# Reviewing a nanobody interface with legumin type B-like

Target, legumin type B-like from Pentapetalae (possibly a single domain): METDLSPKLAKKVYGGDGGAYYAWCPEELPMLRQGNIGAAKLALEKNGFALPRYSDSAKVAYVLQGSGVAGVVLPEKEEKVVAIKKGDAIALPFGVVTWWYNKEDTELVVLFLGDTKTGHKAGSFTDFYLTGSNGIWRCARY

Starting binder, a 113-residue nanobody: EVQLVESGGGVVQPGGSLRLSCVASRITYKLELMAWYRQTPGNQRDWLATINIGGRTAYADSVKGRFTVSRDNAKNTVYLQMNSLRPEDTALYYCRDMERVYWGQGTLVTVSS

Backbone model:
């Protein structure tokens, strides 16, 4: 089977009227599966709020555009609330809970890159709402 | 410095309704993102709902469709309308300024016959 090296756009996985979450999926980018690399991005409009979630993968979050506020809760630690801006990076170890908010007019875009070796599916993040059963965000079906 | 005071809790029968209020005082900034949480003894506080300064809301699945958050920016007040209450909703309810991690003292809601 020939390896497809063509660049791809991320696909919308979840969206609402405050923003959207996109993922580069291993079905369209097989090298993600082979390398156990997850890639996704969050885009929030002004007043957009990304609900508290955790992931099956450890990630680095990088602010590609805009500015905003992030909440970060490490296991058994108090929540930290930090201002973020373009160029900032945040390490998100396994088990961390995060939420994101954009109070500015410029769209907030956060890139997530991470290691999927411990995840449910190679090359893909699986994210869970802190509460509720229908908060699982991941690439398309298997 | 900022002070958040919840009120409106009480005892109600299953299926009943309550409206909680959260008044913020000593504010020197805009309350961009406010939230409601609840806590039962021995457990962590559970997030319920969030409302931003423009009125956009988000809800936990456990309360979606039953609870409605709203706000009056002129009064620096946030409300939680709770309908179709269940015994499982019995808890201490808190409001919070998400950006600055400020909590109120809480208001107790008891749902029992």
């Amino acid at each position: 089977m020939e390896t497809d090296l063509s660049p791809k756009l991320a696909k919308k996985v979840y969206g609402g009227d405050g923003g959207a979450y996109y993922a580069w999926c291993p079905e369209e980018l097989p090298m993600l599966r082979q390398g156990n690399i997850g890639a996704a991005k969050l885009a929030l409009e002004k007043n957009g709020f990304a609900l508290p979630r955790y992931s099956d993968s450890a990630k680095v979050a990088y602010v590609l555009q805009g500015s905003g506020v992030a909440g970060v809760v490490l296991p058994e630690k108090e929540e930290k609330v930090v201002a973020i801006k373009k160029g900032d990076a945040i390490a998100l170890p396994f088990g961390v809970v995060t939420w994101w908010y954009n109070k500015e007019d410029t769209e907030l875009v956060v890139l997530f890159l991470g290691d999927t070796k411990t995840g449910h599916k190679a090359g893909s993040f699986t994210d869970f709402y802190l509460t509720g059963s229908n908060g699982i965000w991941r690439c398309a079906r298997y | 410095e900022v002070q958040l005071v919840e009120s409106g809790g009480g005892v109600v029968q299953p299926g009943g309704s309550l409206r909680l209020s959260c008044v913020a005082s000593r504010i020197t900034y805009k309350l961009e993102l406010m939230a409601w949480y609840r806590q039962t003894p021995g457990n962590q506080r559970d997030w319920l709902a969030t409302i931003n300064i423009g009125g956009r809301t988000a809800y936990a699945d456990s309360v979606k469709g039953r609870f409605t958050v709203s706000r009056d920016n002129a009064k620096n007040t946030v409300y939680l309308q709770m309908n179709s209450l269940r015994p499982e909703d019995t808890a201490l309810y808190y409001c919070r300024d998400m950006e600055r991690v400020y909590w109120g003292q809480g208001t107790l809601v008891t749902v029992s016959s």

The site combined strands bearing the target's Phe49, Trp99 and Tyr101 with loops bearing Asp17, Glu45, Glu79 and Lys103. The nanobody met it with all three CDR loops and framework Trp47.

All structures and outcomes here came from computation, and none was measured. Numbering is sequential along each chain rather than by an antibody scheme. Each trial mutated the best design so far, called the parent.

## 1. T50I, N52L and V101K

Predicted affinity for this variant went down, and the parent stayed. In the binder's CDR2, Thr50 had touched target Phe49 and Asn52 had hydrogen-bonded to the target's Asn47 backbone, which a leucine side chain cannot do. CDR3 Val101 had met target Val81. No reliable pose emerged to separate these effects.

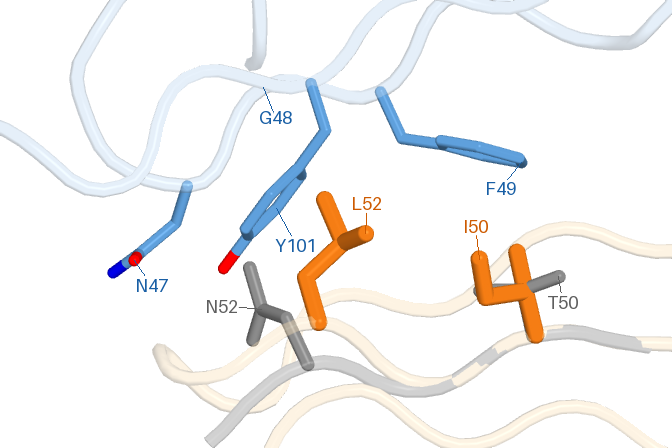
N52L and T50I overlaid on the parent's pose near target Asn47, Phe49 and Tyr101, with old side chains gray, new ones orange and target residues blue. Throughout, dashed lines are the polar contacts of just the one model drawn; only those that persist from model to model count as bonds in the text.

## 2. R56Q and M98L

In silico, affinity declined relative to the parent. CDR2 Arg56 had bonded to the target's Asp17 backbone, while CDR3 Met98 lay against target Phe49 and Trp99. Both replacements shortened the reach, a possible cause, though the variant's placement was uncertain.

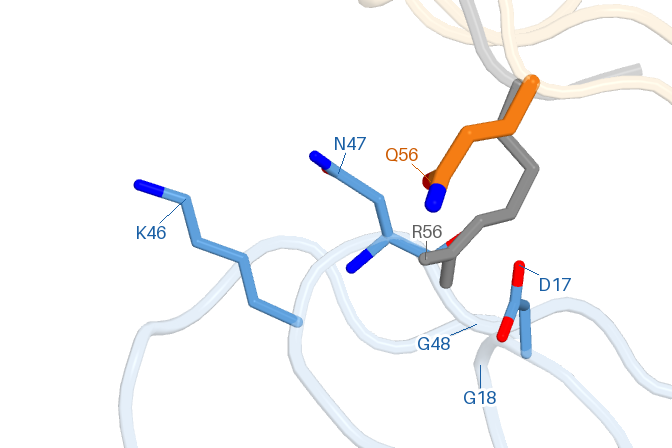
R56Q near target Asp17, Gly18 and Asn47.

## 3. M98I and E99D

Modelled binding went down with this CDR3 pair, and no dependable pose was found. Isoleucine put a branched side chain in place of flexible Met98. Aspartate kept the charge of binder Glu99 but may have been too short for its salt bridge with target Lys103.

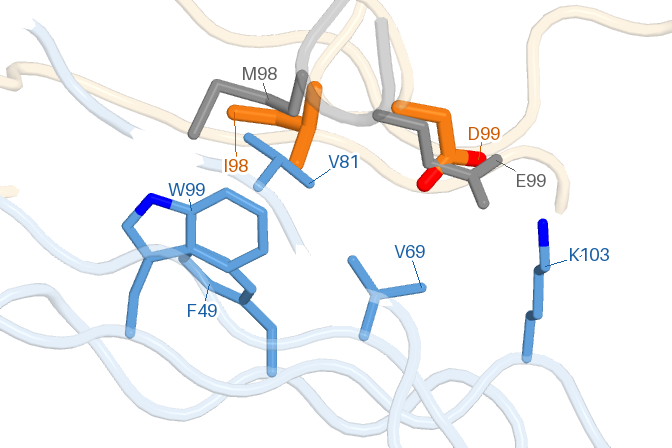
E99D and M98I near target Phe49, Trp99 and Lys103.

## 4. N52S and R56Y

These CDR2 mutations strongly favored predicted binding and made a new parent. Binder Ser52 kept the bond to the target's Asn47 backbone and exchanged contact with Tyr101 for Phe49. Binder Tyr56 spread over target Asp17, Gly18 and Asn47 through Phe49, hydrogen-bonding to Glu45.

Binder Leu33 also gained target Trp99, and Ala58 gained Phe49 and Leu51, although binder Val101 left target Val81. A closer fit seemed likely, but neither mutation could be credited alone.

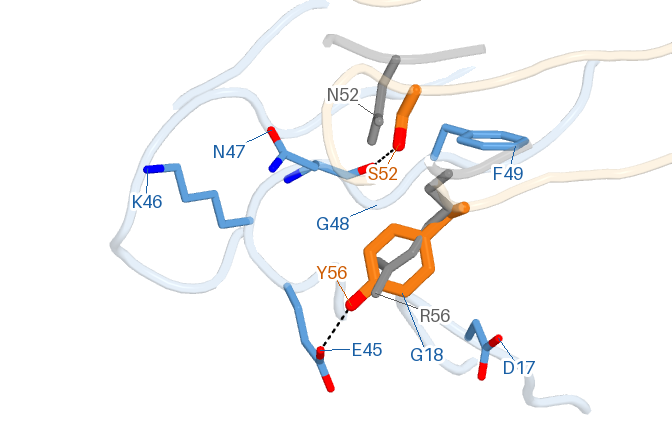
R56Y and N52S near target Asp17, Glu45, Asn47 and Phe49.

## 5. S52G and T57I

Predicted affinity fell sharply, leaving the parent in place. Glycine removed the binder's Ser52 hydroxyl, the likely partner of the target's Asn47 backbone. Neighboring Thr57 had only grazed target Phe49. The variant could not be placed reliably.

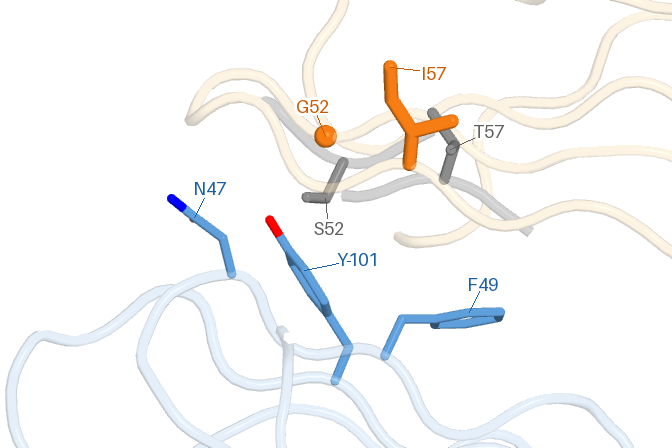
S52G and T57I near target Asn47, Phe49 and Tyr101.

## 6. T57L and R96N

Computed affinity dropped far below the parent's, with no trustworthy pose. CDR3 Arg96 had formed a salt bridge with target Glu79, which the shorter asparagine might not have reached. Leucine at the binder's peripheral position 57 could also have contributed.

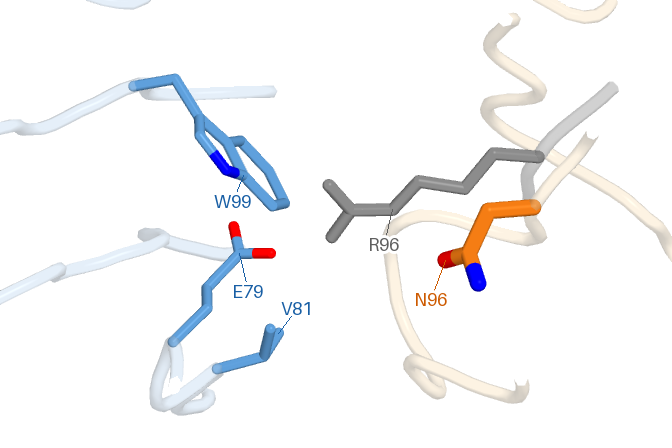
R96N near target Glu79, Val81 and Trp99.

## 7. G54T and Y56A

Modelled binding went down steeply. Alanine removed the binder's Tyr56 ring and the hydroxyl that reached target Glu45. Threonine added bulk at CDR2 position 54, beside target Asn47. With the pose unresolved, either explanation remained plausible.

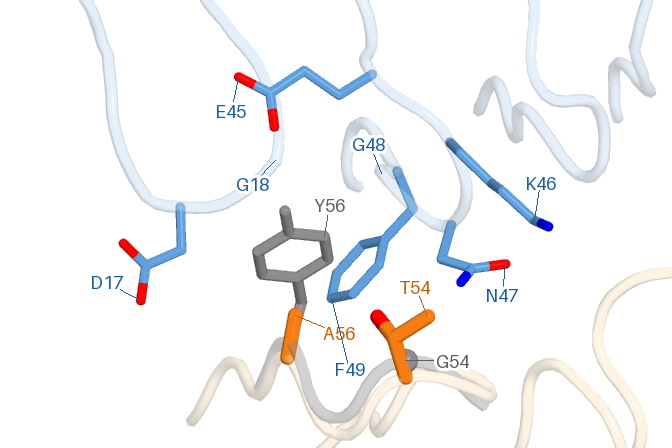
Y56A and G54T overlaid on the parent's pose near target Asp17, Glu45 and Asn47.

## 8. I53G, Y56R and R96Y

Together these favored predicted binding, and the variant became the parent. Binder Ile53 had scarcely touched the target, whereas Gly53 bonded through its backbone to target Tyr101, and Gly54 gained a backbone bond to target Asn47. Glycine may have let CDR2 settle closer.

The restored binder Arg56 gave up the tyrosine's contacts with target Gly48 and Phe49, but formed salt bridges with Asp17 and Glu45 and bonded to the Lys46 backbone. Binder Tyr96 held target Glu79 by a hydrogen bond instead of a salt bridge.

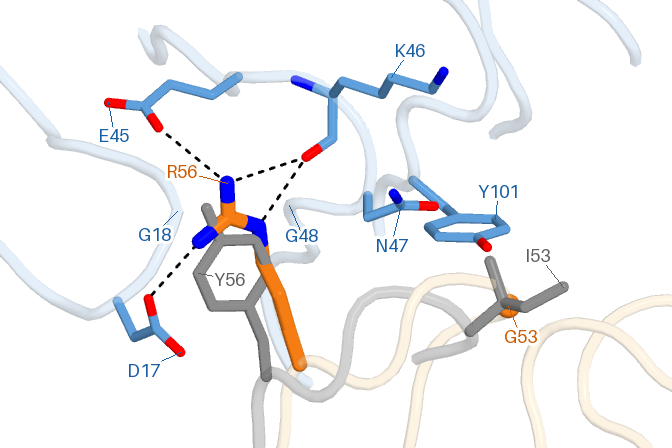
Y56R and I53G near target Asp17, Glu45, Asn47 and Tyr101.

## 9. T50Y, A58V and E99Y

Predicted affinity was far lower, and the parent was kept. Binder Thr50 and Ala58 had both rested on target Phe49, where larger residues may not have fitted. Tyrosine at binder 99 removed the charge facing target Lys103. No convincing pose was obtained.

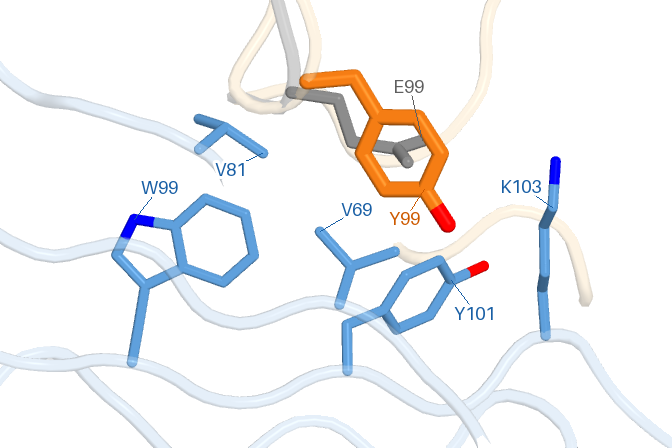
E99Y near target Val69, Tyr101 and Lys103.

## 10. E32D and S52N

In silico, affinity declined greatly from the parent's. CDR1 Asp32 kept the hydrogen bond to target Tyr101 and added a salt bridge with Lys103. Binder Asn52 still bonded to target Asn47 but lost Phe49, and binder Gly54 lost its backbone bond. Asparagine's extra bulk may have displaced CDR2.

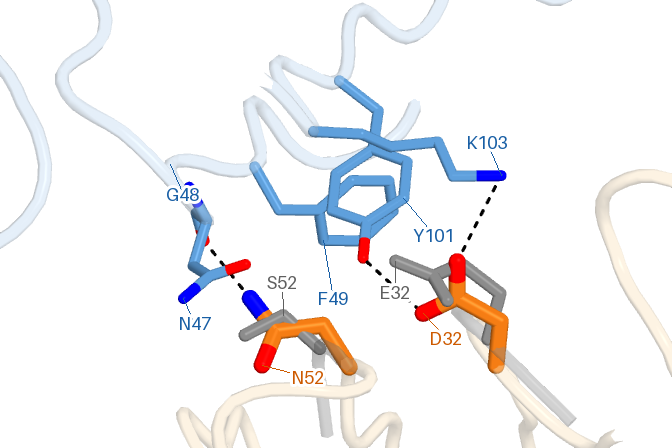
S52N and E32D near target Asn47, Phe49, Tyr101 and Lys103.

## 11. R56M and E99D

Modelled binding weakened sharply and the pose became uncertain. Methionine could not reproduce the salt bridges from binder Arg56 to target Asp17 and Glu45, while aspartate again shortened the acid facing target Lys103. The parent stood.

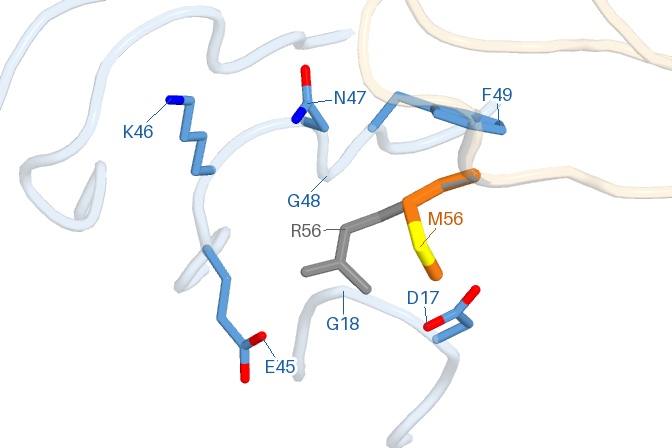
R56M overlaid on the parent's pose near target Asp17, Glu45 and Lys46.

## 12. E32D and M98Y

This pair favored predicted binding and was carried forward. Binder Asp32 again added a salt bridge with target Lys103 while holding Tyr101. Binder Tyr98 met target Pro52 and Trp99 as methionine had, perhaps fitting those rings better with its flat face. The contrast with trial 10 cast suspicion on S52N there, without isolating either mutation here.

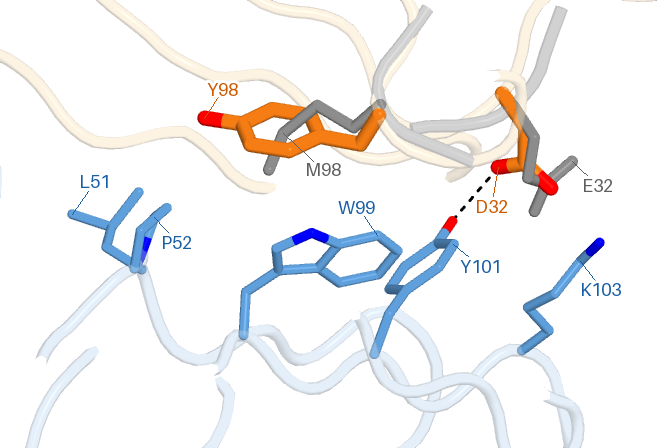
M98Y and E32D near target Pro52, Trp99, Tyr101 and Lys103.

## 13. D32I and Y96L

Predicted affinity fell far below the new parent's, and no credible pose remained. Binder Asp32 had bonded to target Tyr101 and Lys103, and Tyr96 to target Glu79. Hydrocarbon side chains could supply none of these bonds, a likely reason.

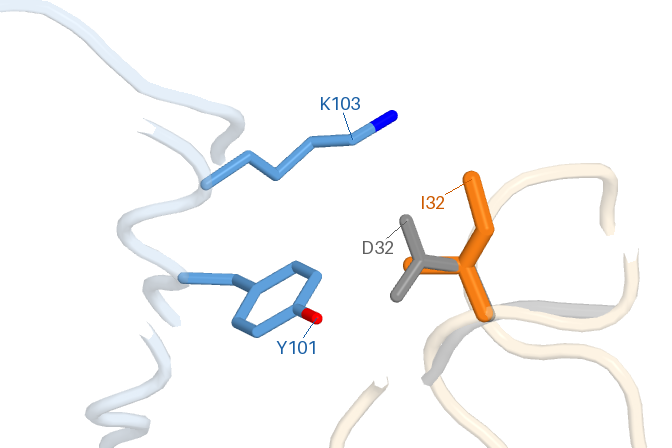
D32I overlaid on the parent's pose near target Tyr101 and Lys103.

## 14. L33Y and G53A

Computed affinity declined heavily against the parent. CDR1 Tyr33 touched target Phe49, Trp99 and Tyr101 just as leucine had, and binder Ala53 kept the backbone bond to Tyr101. The contacts did not explain the loss, although crowding was possible.

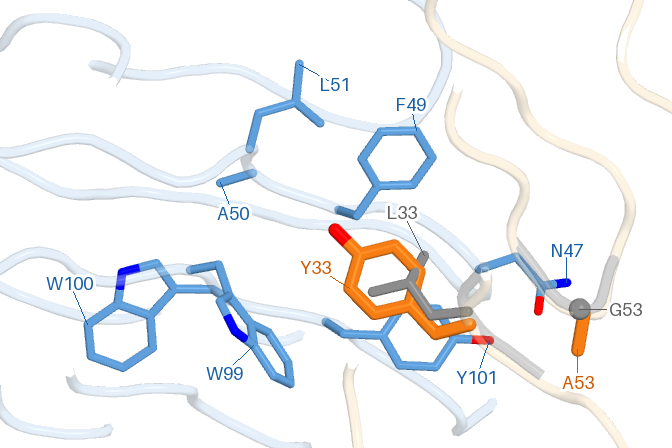
L33Y and G53A near target Phe49, Trp99 and Tyr101.

## 15. T50M and G53Q

Modelled binding went down markedly, so the parent stayed. Binder Gln53 retained the backbone bond to target Tyr101, but Met50 lost threonine's contact with target Leu51. Binder Ser52 and Ala58 left target Phe49 as Tyr98 gained it, suggesting that added bulk shifted CDR2.

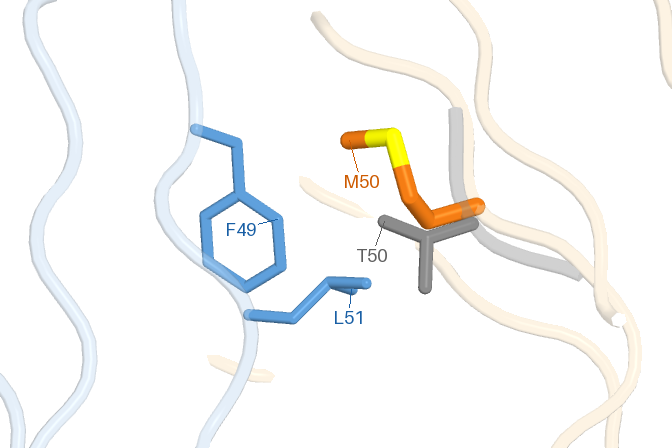
T50M near target Phe49 and Leu51.

## 16. G54D and Y98M

These mutations disfavored predicted binding and were not kept. Binder Asp54 touched target Asn47 but lacked glycine's backbone bond, and Met98 met the same target Pro52 and Trp99 as tyrosine. New contacts from binder Ala58 to target Leu51 and binder Asp61 to the target's Asn134 backbone apparently did not compensate.

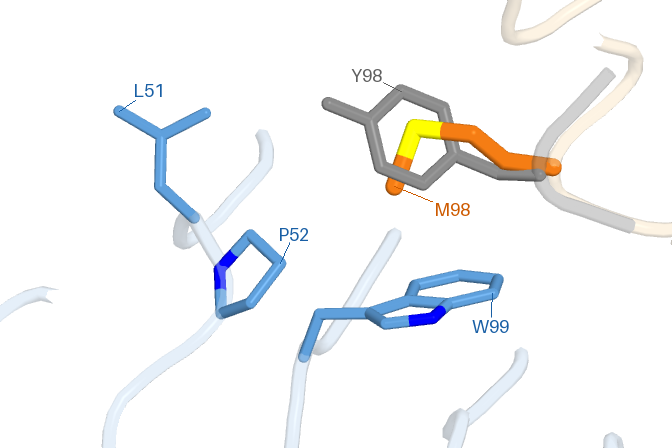
Y98M near target Leu51, Pro52 and Trp99.

## 17. T50G, T57E and Y96H

Predicted affinity dropped steeply from the parent's. Binder Gly50 lost threonine's packing against target Phe49 and Leu51, and Glu57 remained marginal. Binder His96, shorter than tyrosine, only brushed target Glu79. The missing packing and hydrogen bond probably both mattered.

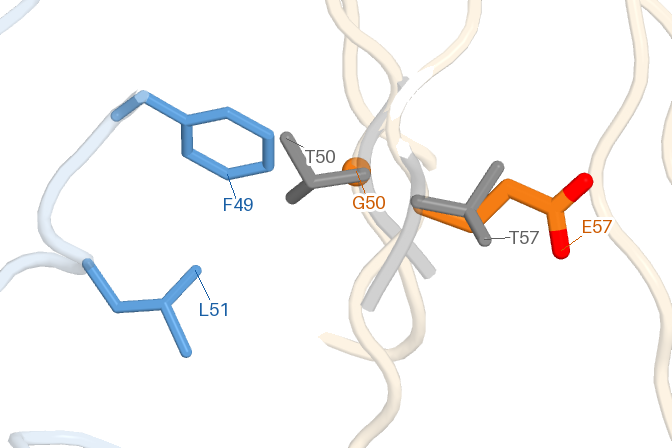
T50G and T57E near target Phe49 and Leu51.

## 18. D32E, L33Y and E99Q

In silico, affinity fell far short of the parent's, with no reliable pose. Binder Glu32 had not bridged to target Lys103 in earlier designs, and Gln99 removed the other charge serving it. Tyr33 again enlarged the binder residue facing the target's aromatic rings. Any of these could have contributed.

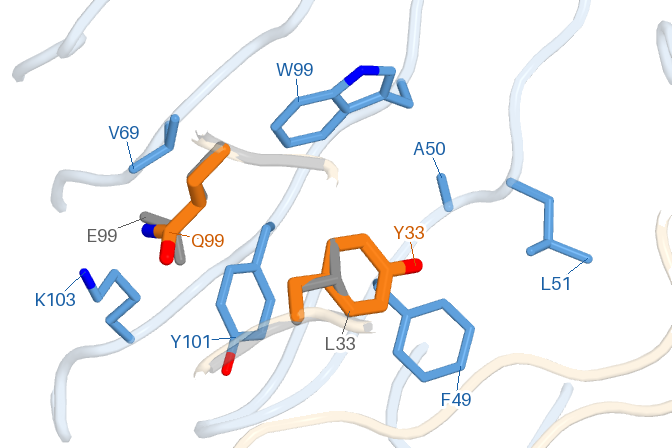
L33Y and E99Q overlaid on the parent's pose near target Phe49, Trp99, Tyr101 and Lys103.

## The resulting design and what the target wants

The best design came from trial 12: EVQLVESGGGVVQPGGSLRLSCVASRITYKLDLMAWYRQTPGNQRDWLATISGGGRTAYADSVKGRFTVSRDNAKNTVYLQMNSLRPEDTALYYCYDYERVYWGQGTLVTVSS

It carried E32D, N52S, I53G, R96Y and M98Y, with Arg56 restored. Its interface was modelled confidently, and its predicted binding was far better than the start's.

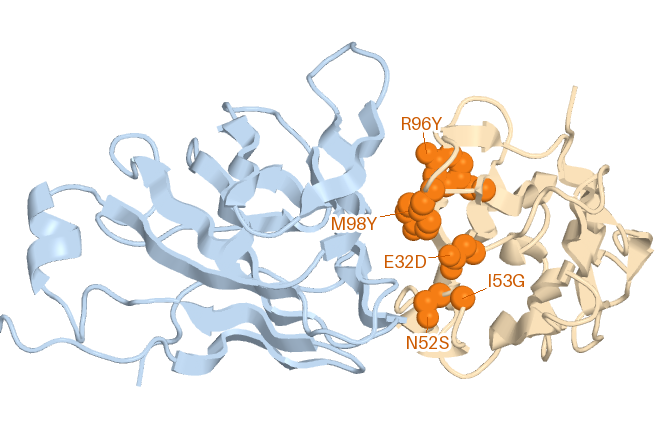
The final complex, with the target pale blue, the binder pale orange and side chains differing from the start as orange spheres.

Because mutations always came in groups, preferences at single positions remain inferences. The predictions favored covering the target's Phe49, Trp99 and Tyr101 with modest side chains: binder Leu33 against all three, and Thr50 and Ala58 on Phe49. A ring at binder 98 suited target Pro52 and Trp99. Beside target Asn47 and Tyr101, they favored a compact CDR2, with Ser52 and glycines at 53 and 54 making hydrogen bonds.

Around this center, they favored polar partners of suitable reach: binder Asp32 and Glu99 for target Lys103, arginine or tyrosine at 56 for the patch around target Asp17 and Glu45, and tyrosine or arginine at 96 for target Glu79. They argued against enlarging binder positions 33, 50, 52 to 54 and 58, stripping the side chain from 50 or 52, shortening 56, 96 or 99, and removing either acid facing target Lys103.